A tyrosine lying just ahead of a cysteine and two prolines marked the binding site on the target, a DUF4318 domain-containing protein from Anoxybacillus.

Target sequence: MFNHIFESNRKRKIVVELDERYFDKKSLMYAVVQHFTNEGKQCEMIDVNTLLLDGKKYYVYETNVAATYCPPVQRAVLTEI

Starting minibinder, 69 residues: QNLFFKKLNKKEFKEEKRRQRQSITYMKHKIGEEEANKIVNELKKLAGGDETKLIFIIKYFFKYFLALQ

In silico complex, binder last:
Amino acid sequence: MFNHIFESNRKRKIVVELDERYFDKKSLMYAVVQHFTNEGKQCEMIDVNTLLLDGKKYYVYETNVAATYCPPVQRAVLTEI
Amino acid sequence: QNLFFKKLNKKEFKEEKRRQRQSITYMKHKIGEEEANKIVNELKKLAGGDETKLIFIIKYFFKYFLALQ
């Protein structure tokens, strides 16, 4: 459990720039898996919020970055568990 | 600061195309795919096949589209 471990406050994060905008978490997760598979990496969804990427577990969340005359640009962020 | 030449380099163009794609899917979600495609097709006609011009046209359209939300 994270609350039982005193970690450095820095975890490795991977940012995925998305080509499309997704409106539900499962669609977002499929897009992220496809992104890494297209890069030739082994990637699969464990559940709606987590995936395996080359043998490591990641929690996935989205961020949205403000942009002029554009809806906020959606990104996926992977944080190693 | 030096005068800045305002061409889109390859990296900037790729990023602007990503923003364009996300804008289009946002519009499809808000007004439906059929109506969104109709608008996009008209904007493409105005661009005349020029991808850089299309970026400007879609941004200008979205300035007003977002204001109506």
């Amino acid at each position: 459990m994270f609350n039982h471990i005193f970690e450095s406050n820095r975890k490795r994060k991977i940012v995925v720039e998305l080509d499309e905008r997704y409106f539900d978490k499962k669609s977002l997760m499929y897009a992220v898996v496809q992104h890494f598979t297209n890069e030739g990496k082994q990637c699969e969804m464990i559940d709606v919020n987590t995936l395996l990427l080359d043998g490591k577990k990641y929690y996935v969340y989205e961020t949205n970055v403000a942009a002029t005359y554009c809806p906020p640009v959606q990104r996926a962020v992977l944080t190693e568990i | 600061q030096n005068l800045f030449f305002k061409k889109l380099n390859k990296k900037e163009f790729k990023e602007e195309k990503r923003r364009q794609r996300q804008s289009i899917t946002y519009m499809k979600h808000k007004i439906g795919e059929e109506e969104a495609n109709k608008i996009v097709n008209e904007l493409k006609k105005l661009a005349g096949g020029d991808e850089t011009k299309l970026i400007f046209i879609i941004k200008y359209f979205f300035k007003y589209f977002l204001a109506l939300q």

That tyrosine, Y69, and its loop neighbors C70 and P71 lay against binder helix 3. Binder helix 1 spanned the same loop, the target's strand residues V73 and Q74, and a largely charged target loop running from E17 to F23. All structures and binding outcomes were predicted from modeled complexes, and none was measured. Each design was made from, and compared with, the best one so far, called the incumbent.

## Design 1

R18→P in binder helix 1 was expected to hurt binding. The arginine had touched target E17 and L18, hydrogen-bonded to the L18 backbone and formed a salt bridge with target D19. The variant could not be placed reliably, perhaps because proline both removes the charge and disrupts helices.

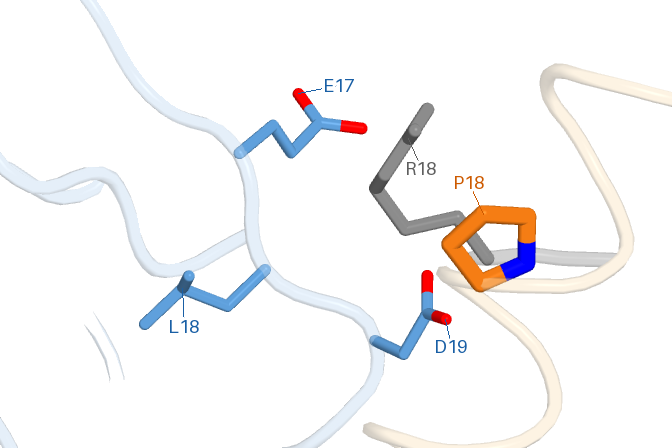
R18→P is shown near target E17, L18 and D19, with the old side chain in gray, the new one in orange and target residues in blue. These views use one predicted model apiece and draw its polar contacts as dashes; the description keeps to bonds found in a majority of the models.

## Design 2

E15→K in helix 1 left predicted affinity about the same, and the edit was not kept. The glutamate had sat near the like-charged target E17, but lysine found no lasting partner, and binder R19 lost contact with target A67. The apparent repulsion may have cost little.

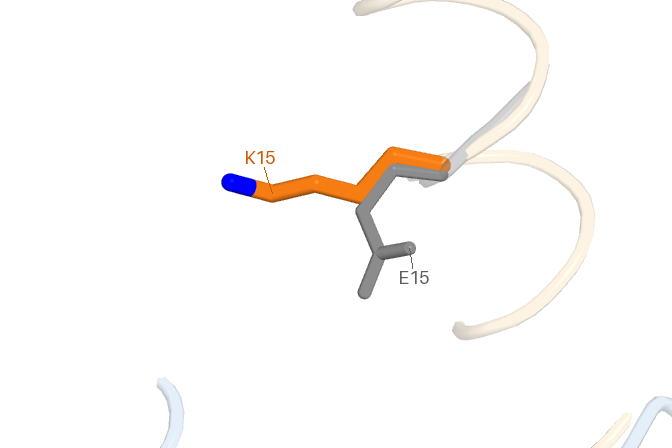
E15→K is shown with no target residue close enough to draw.

## Design 3

Predicted affinity decreased with H29→V in helix 1 plus F62→I and K63→V in helix 3. The original residues had rested on target F23, P71 and Y69, respectively. Shorter, β-branched side chains may have reached those rings poorly, although the binding geometry was too uncertain to tell.

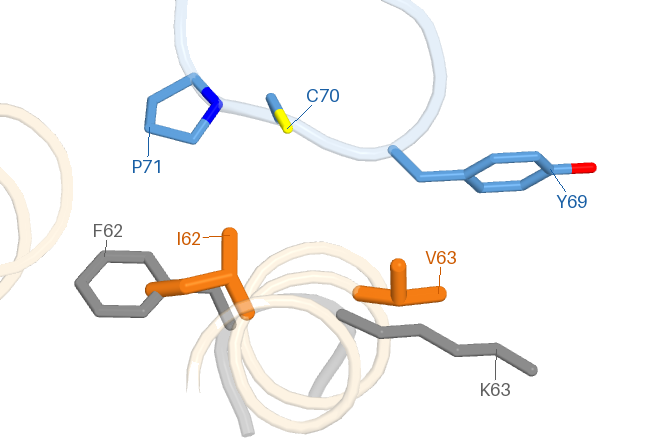
F62→I and K63→V are shown with target Y69, C70 and P71.

## Design 4

R19→I in helix 1 and F62→M in helix 3 were together expected to enhance affinity greatly, and this design became the incumbent. Isoleucine covered the same target residues as arginine, A67, C70 and V73, plausibly suiting that nonpolar patch better without a charge. The flexible methionine kept target P71 and also reached C70.

Elsewhere, binder T25 gained packing against target R21, binder Y26 met target F23, and binder K59 hydrogen-bonded to the backbone of target T68. Binder R18 lost its hydrogen bond to target L18, and binder S23 drew away from target P71. Neither edit could be credited alone.

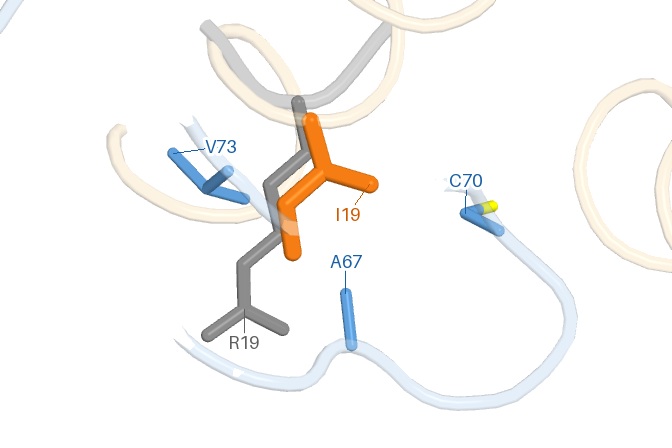
R19→I is shown with target A67, C70 and V73.

## Design 5

The helix 1 edits R18→K, R21→S and H29→V were computed to be highly unfavorable. In the incumbent, binder R18 lay across target E17, L18 and V73, binder R21 formed a salt bridge with target D19, and binder H29 met target F23. No dependable complex emerged, so retaining a positive charge at position 18 did not suffice in this combination.

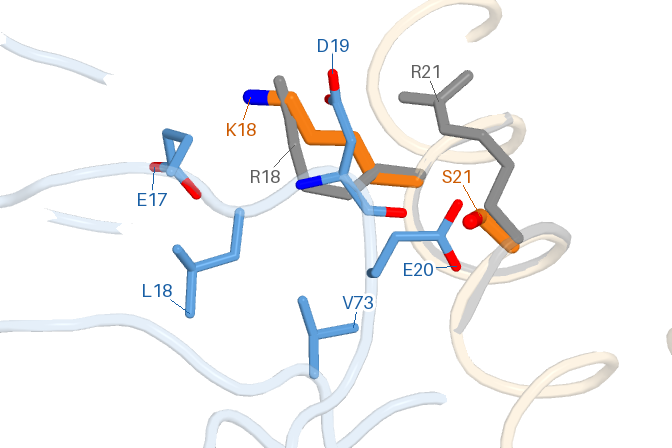
R18→K and R21→S are laid onto the earlier design's pose beside target E17, L18, D19, E20 and V73.

## Design 6

Combining S23→L, T25→R and H29→W in helix 1 sharply decreased predicted affinity. The serine had only grazed target C70 and P71, the threonine had engaged target E20 and R21, and the histidine had leaned on target F23. Three larger side chains may have crowded this face, but the variant's position was unresolved.

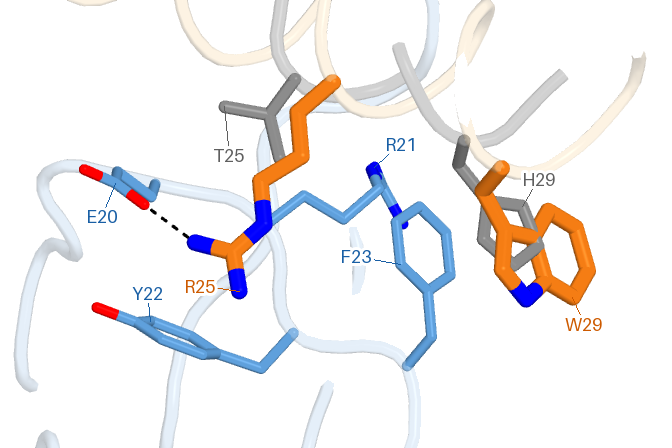
T25→R and H29→W are shown with target E20, R21, Y22 and F23.

## Design 7

E15→I and Q20→M in helix 1, with F56→Y in helix 3, were expected to help binding, and all were carried forward. None of these positions held a persistent target contact before or after, and binder K59 lost its hydrogen bond to target T68. The contacts did not explain the gain. Relief of repulsion from target E17 was a doubtful cause, since E15→K had also removed the acid.

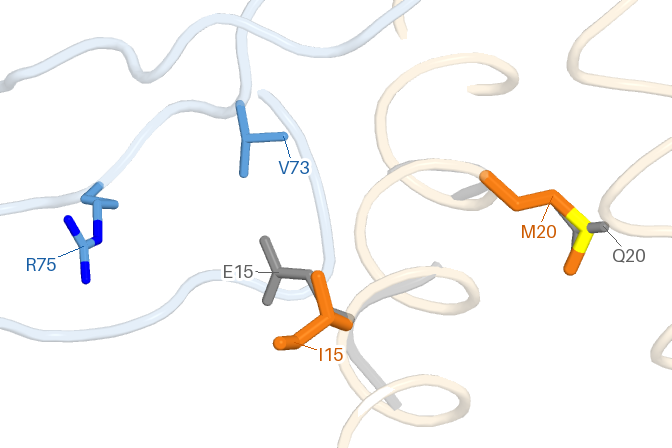
E15→I and Q20→M are shown with target V73 and R75.

## Design 8

Predicted affinity increased with T25→S in helix 1, making this design the incumbent. Serine preserved the packing against target R21 and added a hydrogen bond to its backbone, while binder Y26 lost contact with that arginine. Removing the threonine methyl group may have let the hydroxyl approach the loop at a better angle.

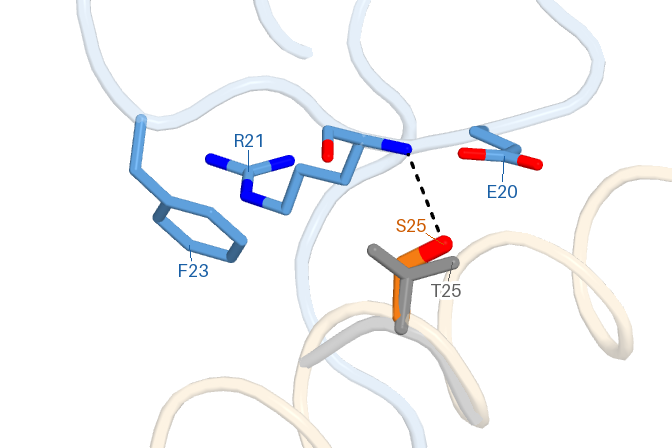
T25→S is shown with target E20, R21 and F23.

## Design 9

I19→V and H29→W in helix 1, with K59→N in helix 3, were expected to reduce affinity greatly. Valine held target C70 and V73 but lost A67, asparagine held target C70 but lost Y69, and tryptophan still met target F23. Thinner coverage of the tyrosine loop may have outweighed the new bonds from binder R21 to the backbone of target D19 and the carboxylate of target E20.

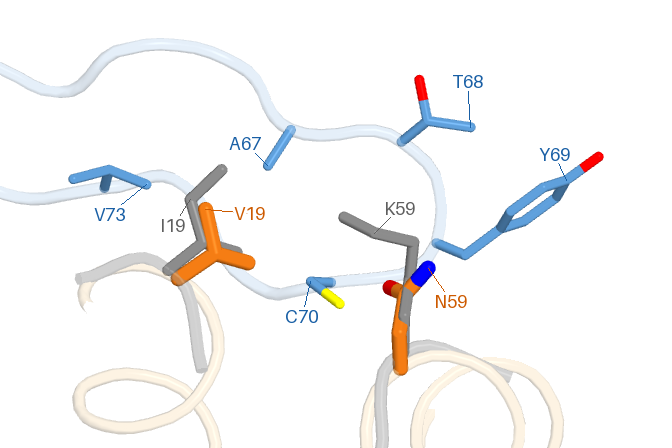
I19→V and K59→N are shown with target A67, T68, Y69, C70 and V73.

## Design 10

A large decrease in predicted affinity followed R18→H and I19→Q in helix 1 and L66→V in helix 3. The replaced residues had together covered target E17, L18, A67, C70, P71 and V73. No trustworthy arrangement was found, possibly because two side chains were shortened and a polar amide faced the nonpolar patch.

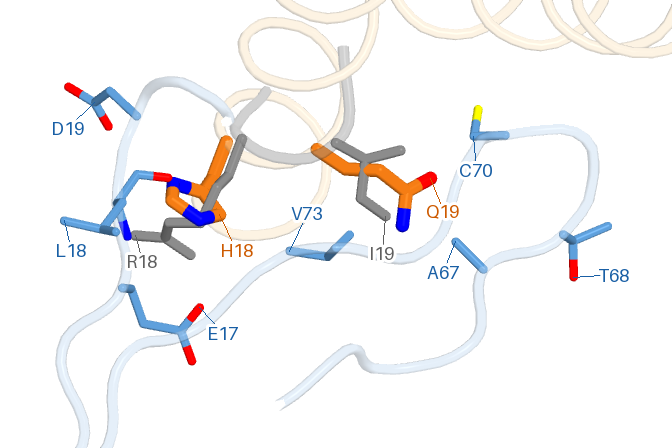
R18→H and I19→Q are shown with target E17, L18, A67, C70 and V73.

## Design 11

R18→E and S25→A in helix 1 were computed to be strongly unfavorable. Glutamate kept target V73 but gave up packing on target E17 and L18 and brought a like charge near E17. Alanine could not hydrogen-bond to the backbone of target R21, and binder R21 slipped off target D19. New salt bridges, from binder E18 to target R75 and from binder K14 to target E17, apparently did not compensate.

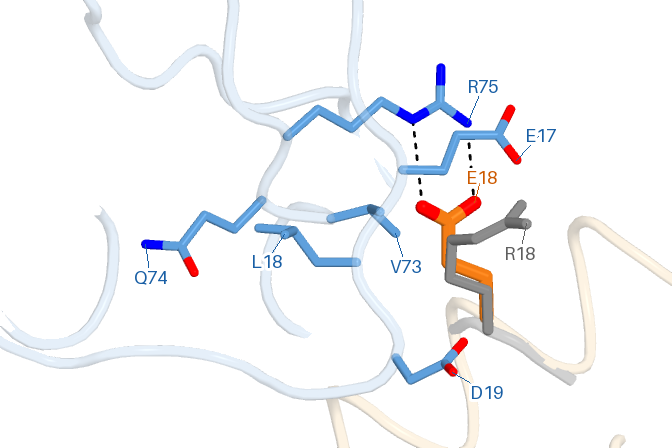
R18→E is shown with target E17, L18, D19, V73, Q74 and R75.

## Design 12

Together, R21→Y, S23→L and S25→H in helix 1 were expected to hurt binding severely. The arginine had rested on target D19, while the serines had sat beside target P71 and R21, respectively. Added bulk may have kept the helix from seating, although no reliable complex was available to confirm this.

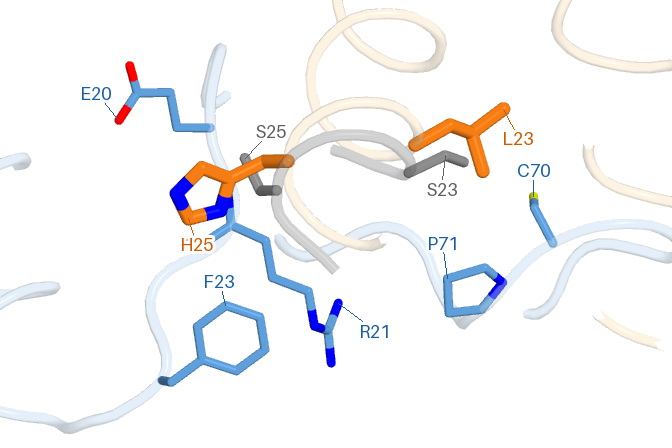
S25→H and S23→L are shown with target E20, R21, F23, C70 and P71.

## Design 13

With R21→Y in helix 1 and M62→W in helix 3, predicted affinity decreased steeply. Tyrosine scarcely reached target D19, whereas tryptophan added target Y69 to the contacts with C70 and P71. Binder R18 gained a salt bridge to target D19 but left V73, and binder I19 lost target A67 and V73. The new rings may have displaced helix 1 from the nonpolar patch.

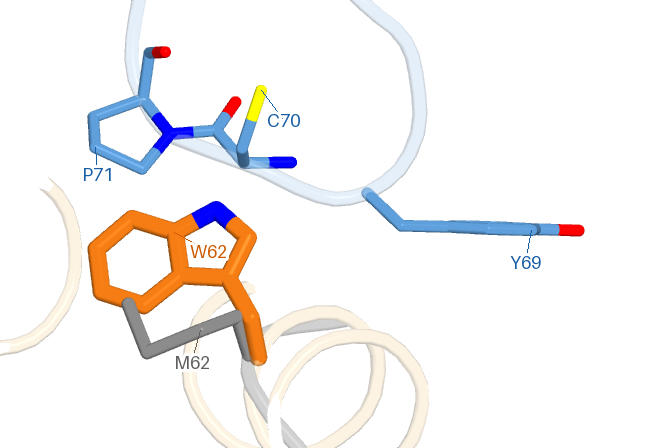
M62→W is shown with target Y69, C70 and P71.

## Design 14

The helix 1 pair R18→H and Y26→F was expected to reduce affinity greatly. Histidine retained target E17 and L18 and hydrogen-bonded to the L18 backbone, but no longer reached target V73. Phenylalanine preserved the contacts with target F23 and P71, and binder S25 gained one with target E20. Either the loss of the long, charged arginine or the missing tyrosine hydroxyl could have been responsible.

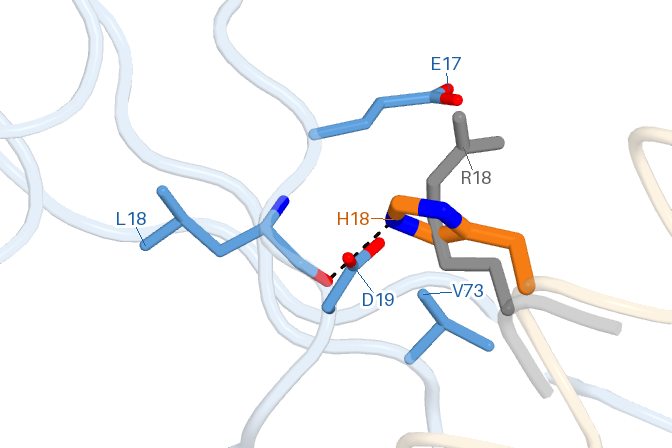
R18→H is shown with target E17, L18, D19 and V73.

## Design 15

R18→A with S25→E, both in helix 1, was computed to be very unfavorable. Alanine removed the side chain that had spanned target E17, L18 and V73, while glutamate replaced the hydroxyl bonded to target R21. The variant's placement was uncertain, but a more negative helix probably suited the target's acidic E17, D19 and E20 poorly.

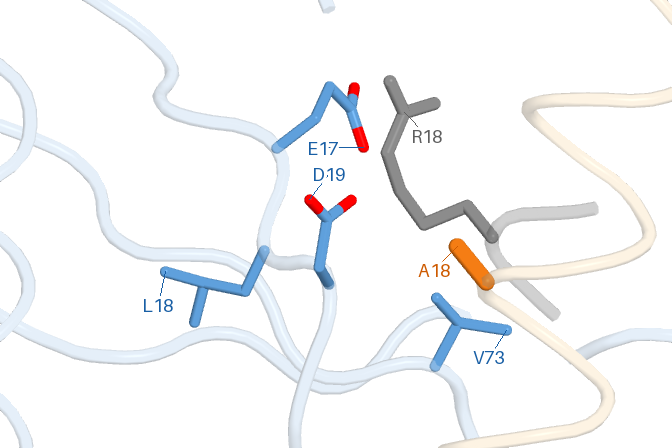
R18→A is shown with target E17, L18, D19 and V73.

## Design 16

On its own, S25→R in helix 1 greatly decreased predicted affinity. Arginine traded the packing and backbone hydrogen bond at target R21 for packing and a salt bridge at target E20. Binder R18 exchanged target V73 for a salt bridge with D19, binder I19 lost target A67, and binder Y26 shifted from target F23 to R21. A long side chain here seemed to disturb packing that added charge pairs could not replace.

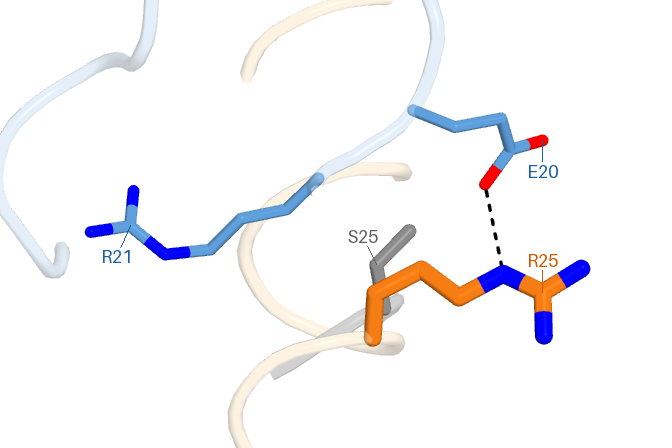
S25→R is shown with target E20 and R21.

## Design 17

I19→R and H29→N in helix 1 were expected to hurt binding. The restored arginine still touched target A67, C70 and V73, and asparagine still met target F23. However, binder K59 and M62 both lost target C70, and binder R18 left target V73 for a salt bridge with D19. This fitted a preference for isoleucine at binder position 19, though the asparagine may have contributed.

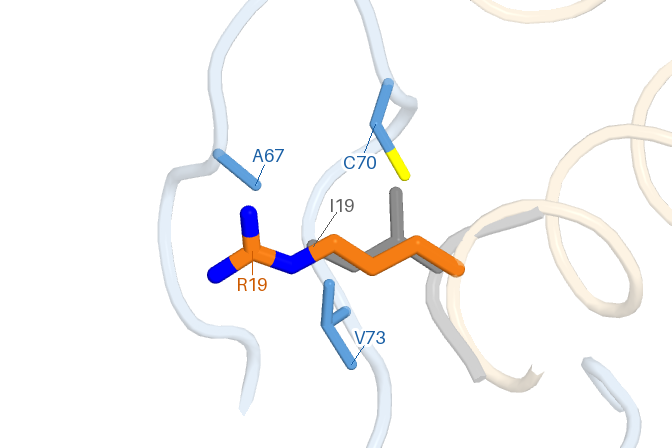
I19→R is shown with target A67, C70 and V73.

## Final design and target preferences

Design 8 was the best overall, with predicted affinity far above that of the start. It carried E15→I, R19→I, Q20→M, T25→S, F56→Y and F62→M.

Final sequence: QNLFFKKLNKKEFKIEKRIMRQSISYMKHKIGEEEANKIVNELKKLAGGDETKLIYIIKYFMKYFLALQ

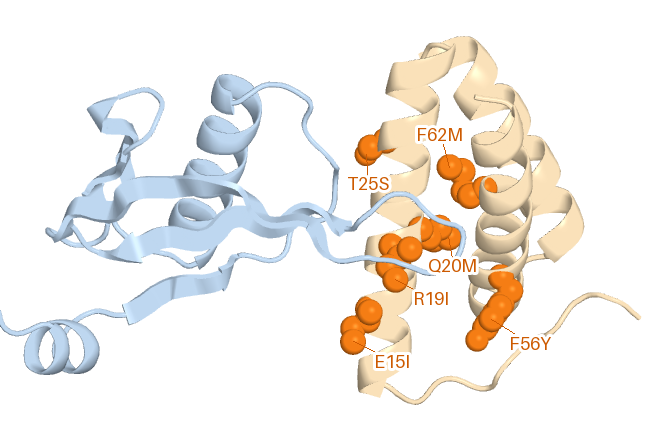
The final complex is shown with the target in pale blue, the binder in pale orange and the side chains that differ from the start as orange spheres.

The predictions favored close nonpolar packing supported by hydrogen bonds to the target backbone. On binder helix 1, this meant a long arginine at 18 across target E17, L18 and V73, isoleucine at 19 on target A67, C70 and V73, and a small hydroxyl-bearing serine at 25 against target R21. Binder Q22, never edited, bonded to the backbones of target L18 and Q74. Binder R21 covered target D19, and the rings of binder Y26 and H29 met target F23. On helix 3, the nonpolar M62 and L66 lay on target C70 and P71, while binder K59, Y60 and K63 surrounded target Y69.

The predictions disfavored every design that replaced binder R18, R21 or H29, enlarged position 23 or 25, or shortened I19, K59, K63 or L66. Most of those edits came in groups, so the clearest individual warnings were against proline at 18 and arginine at 25. Extra salt bridges were not favored when they came at the expense of packing around target A67 and V73.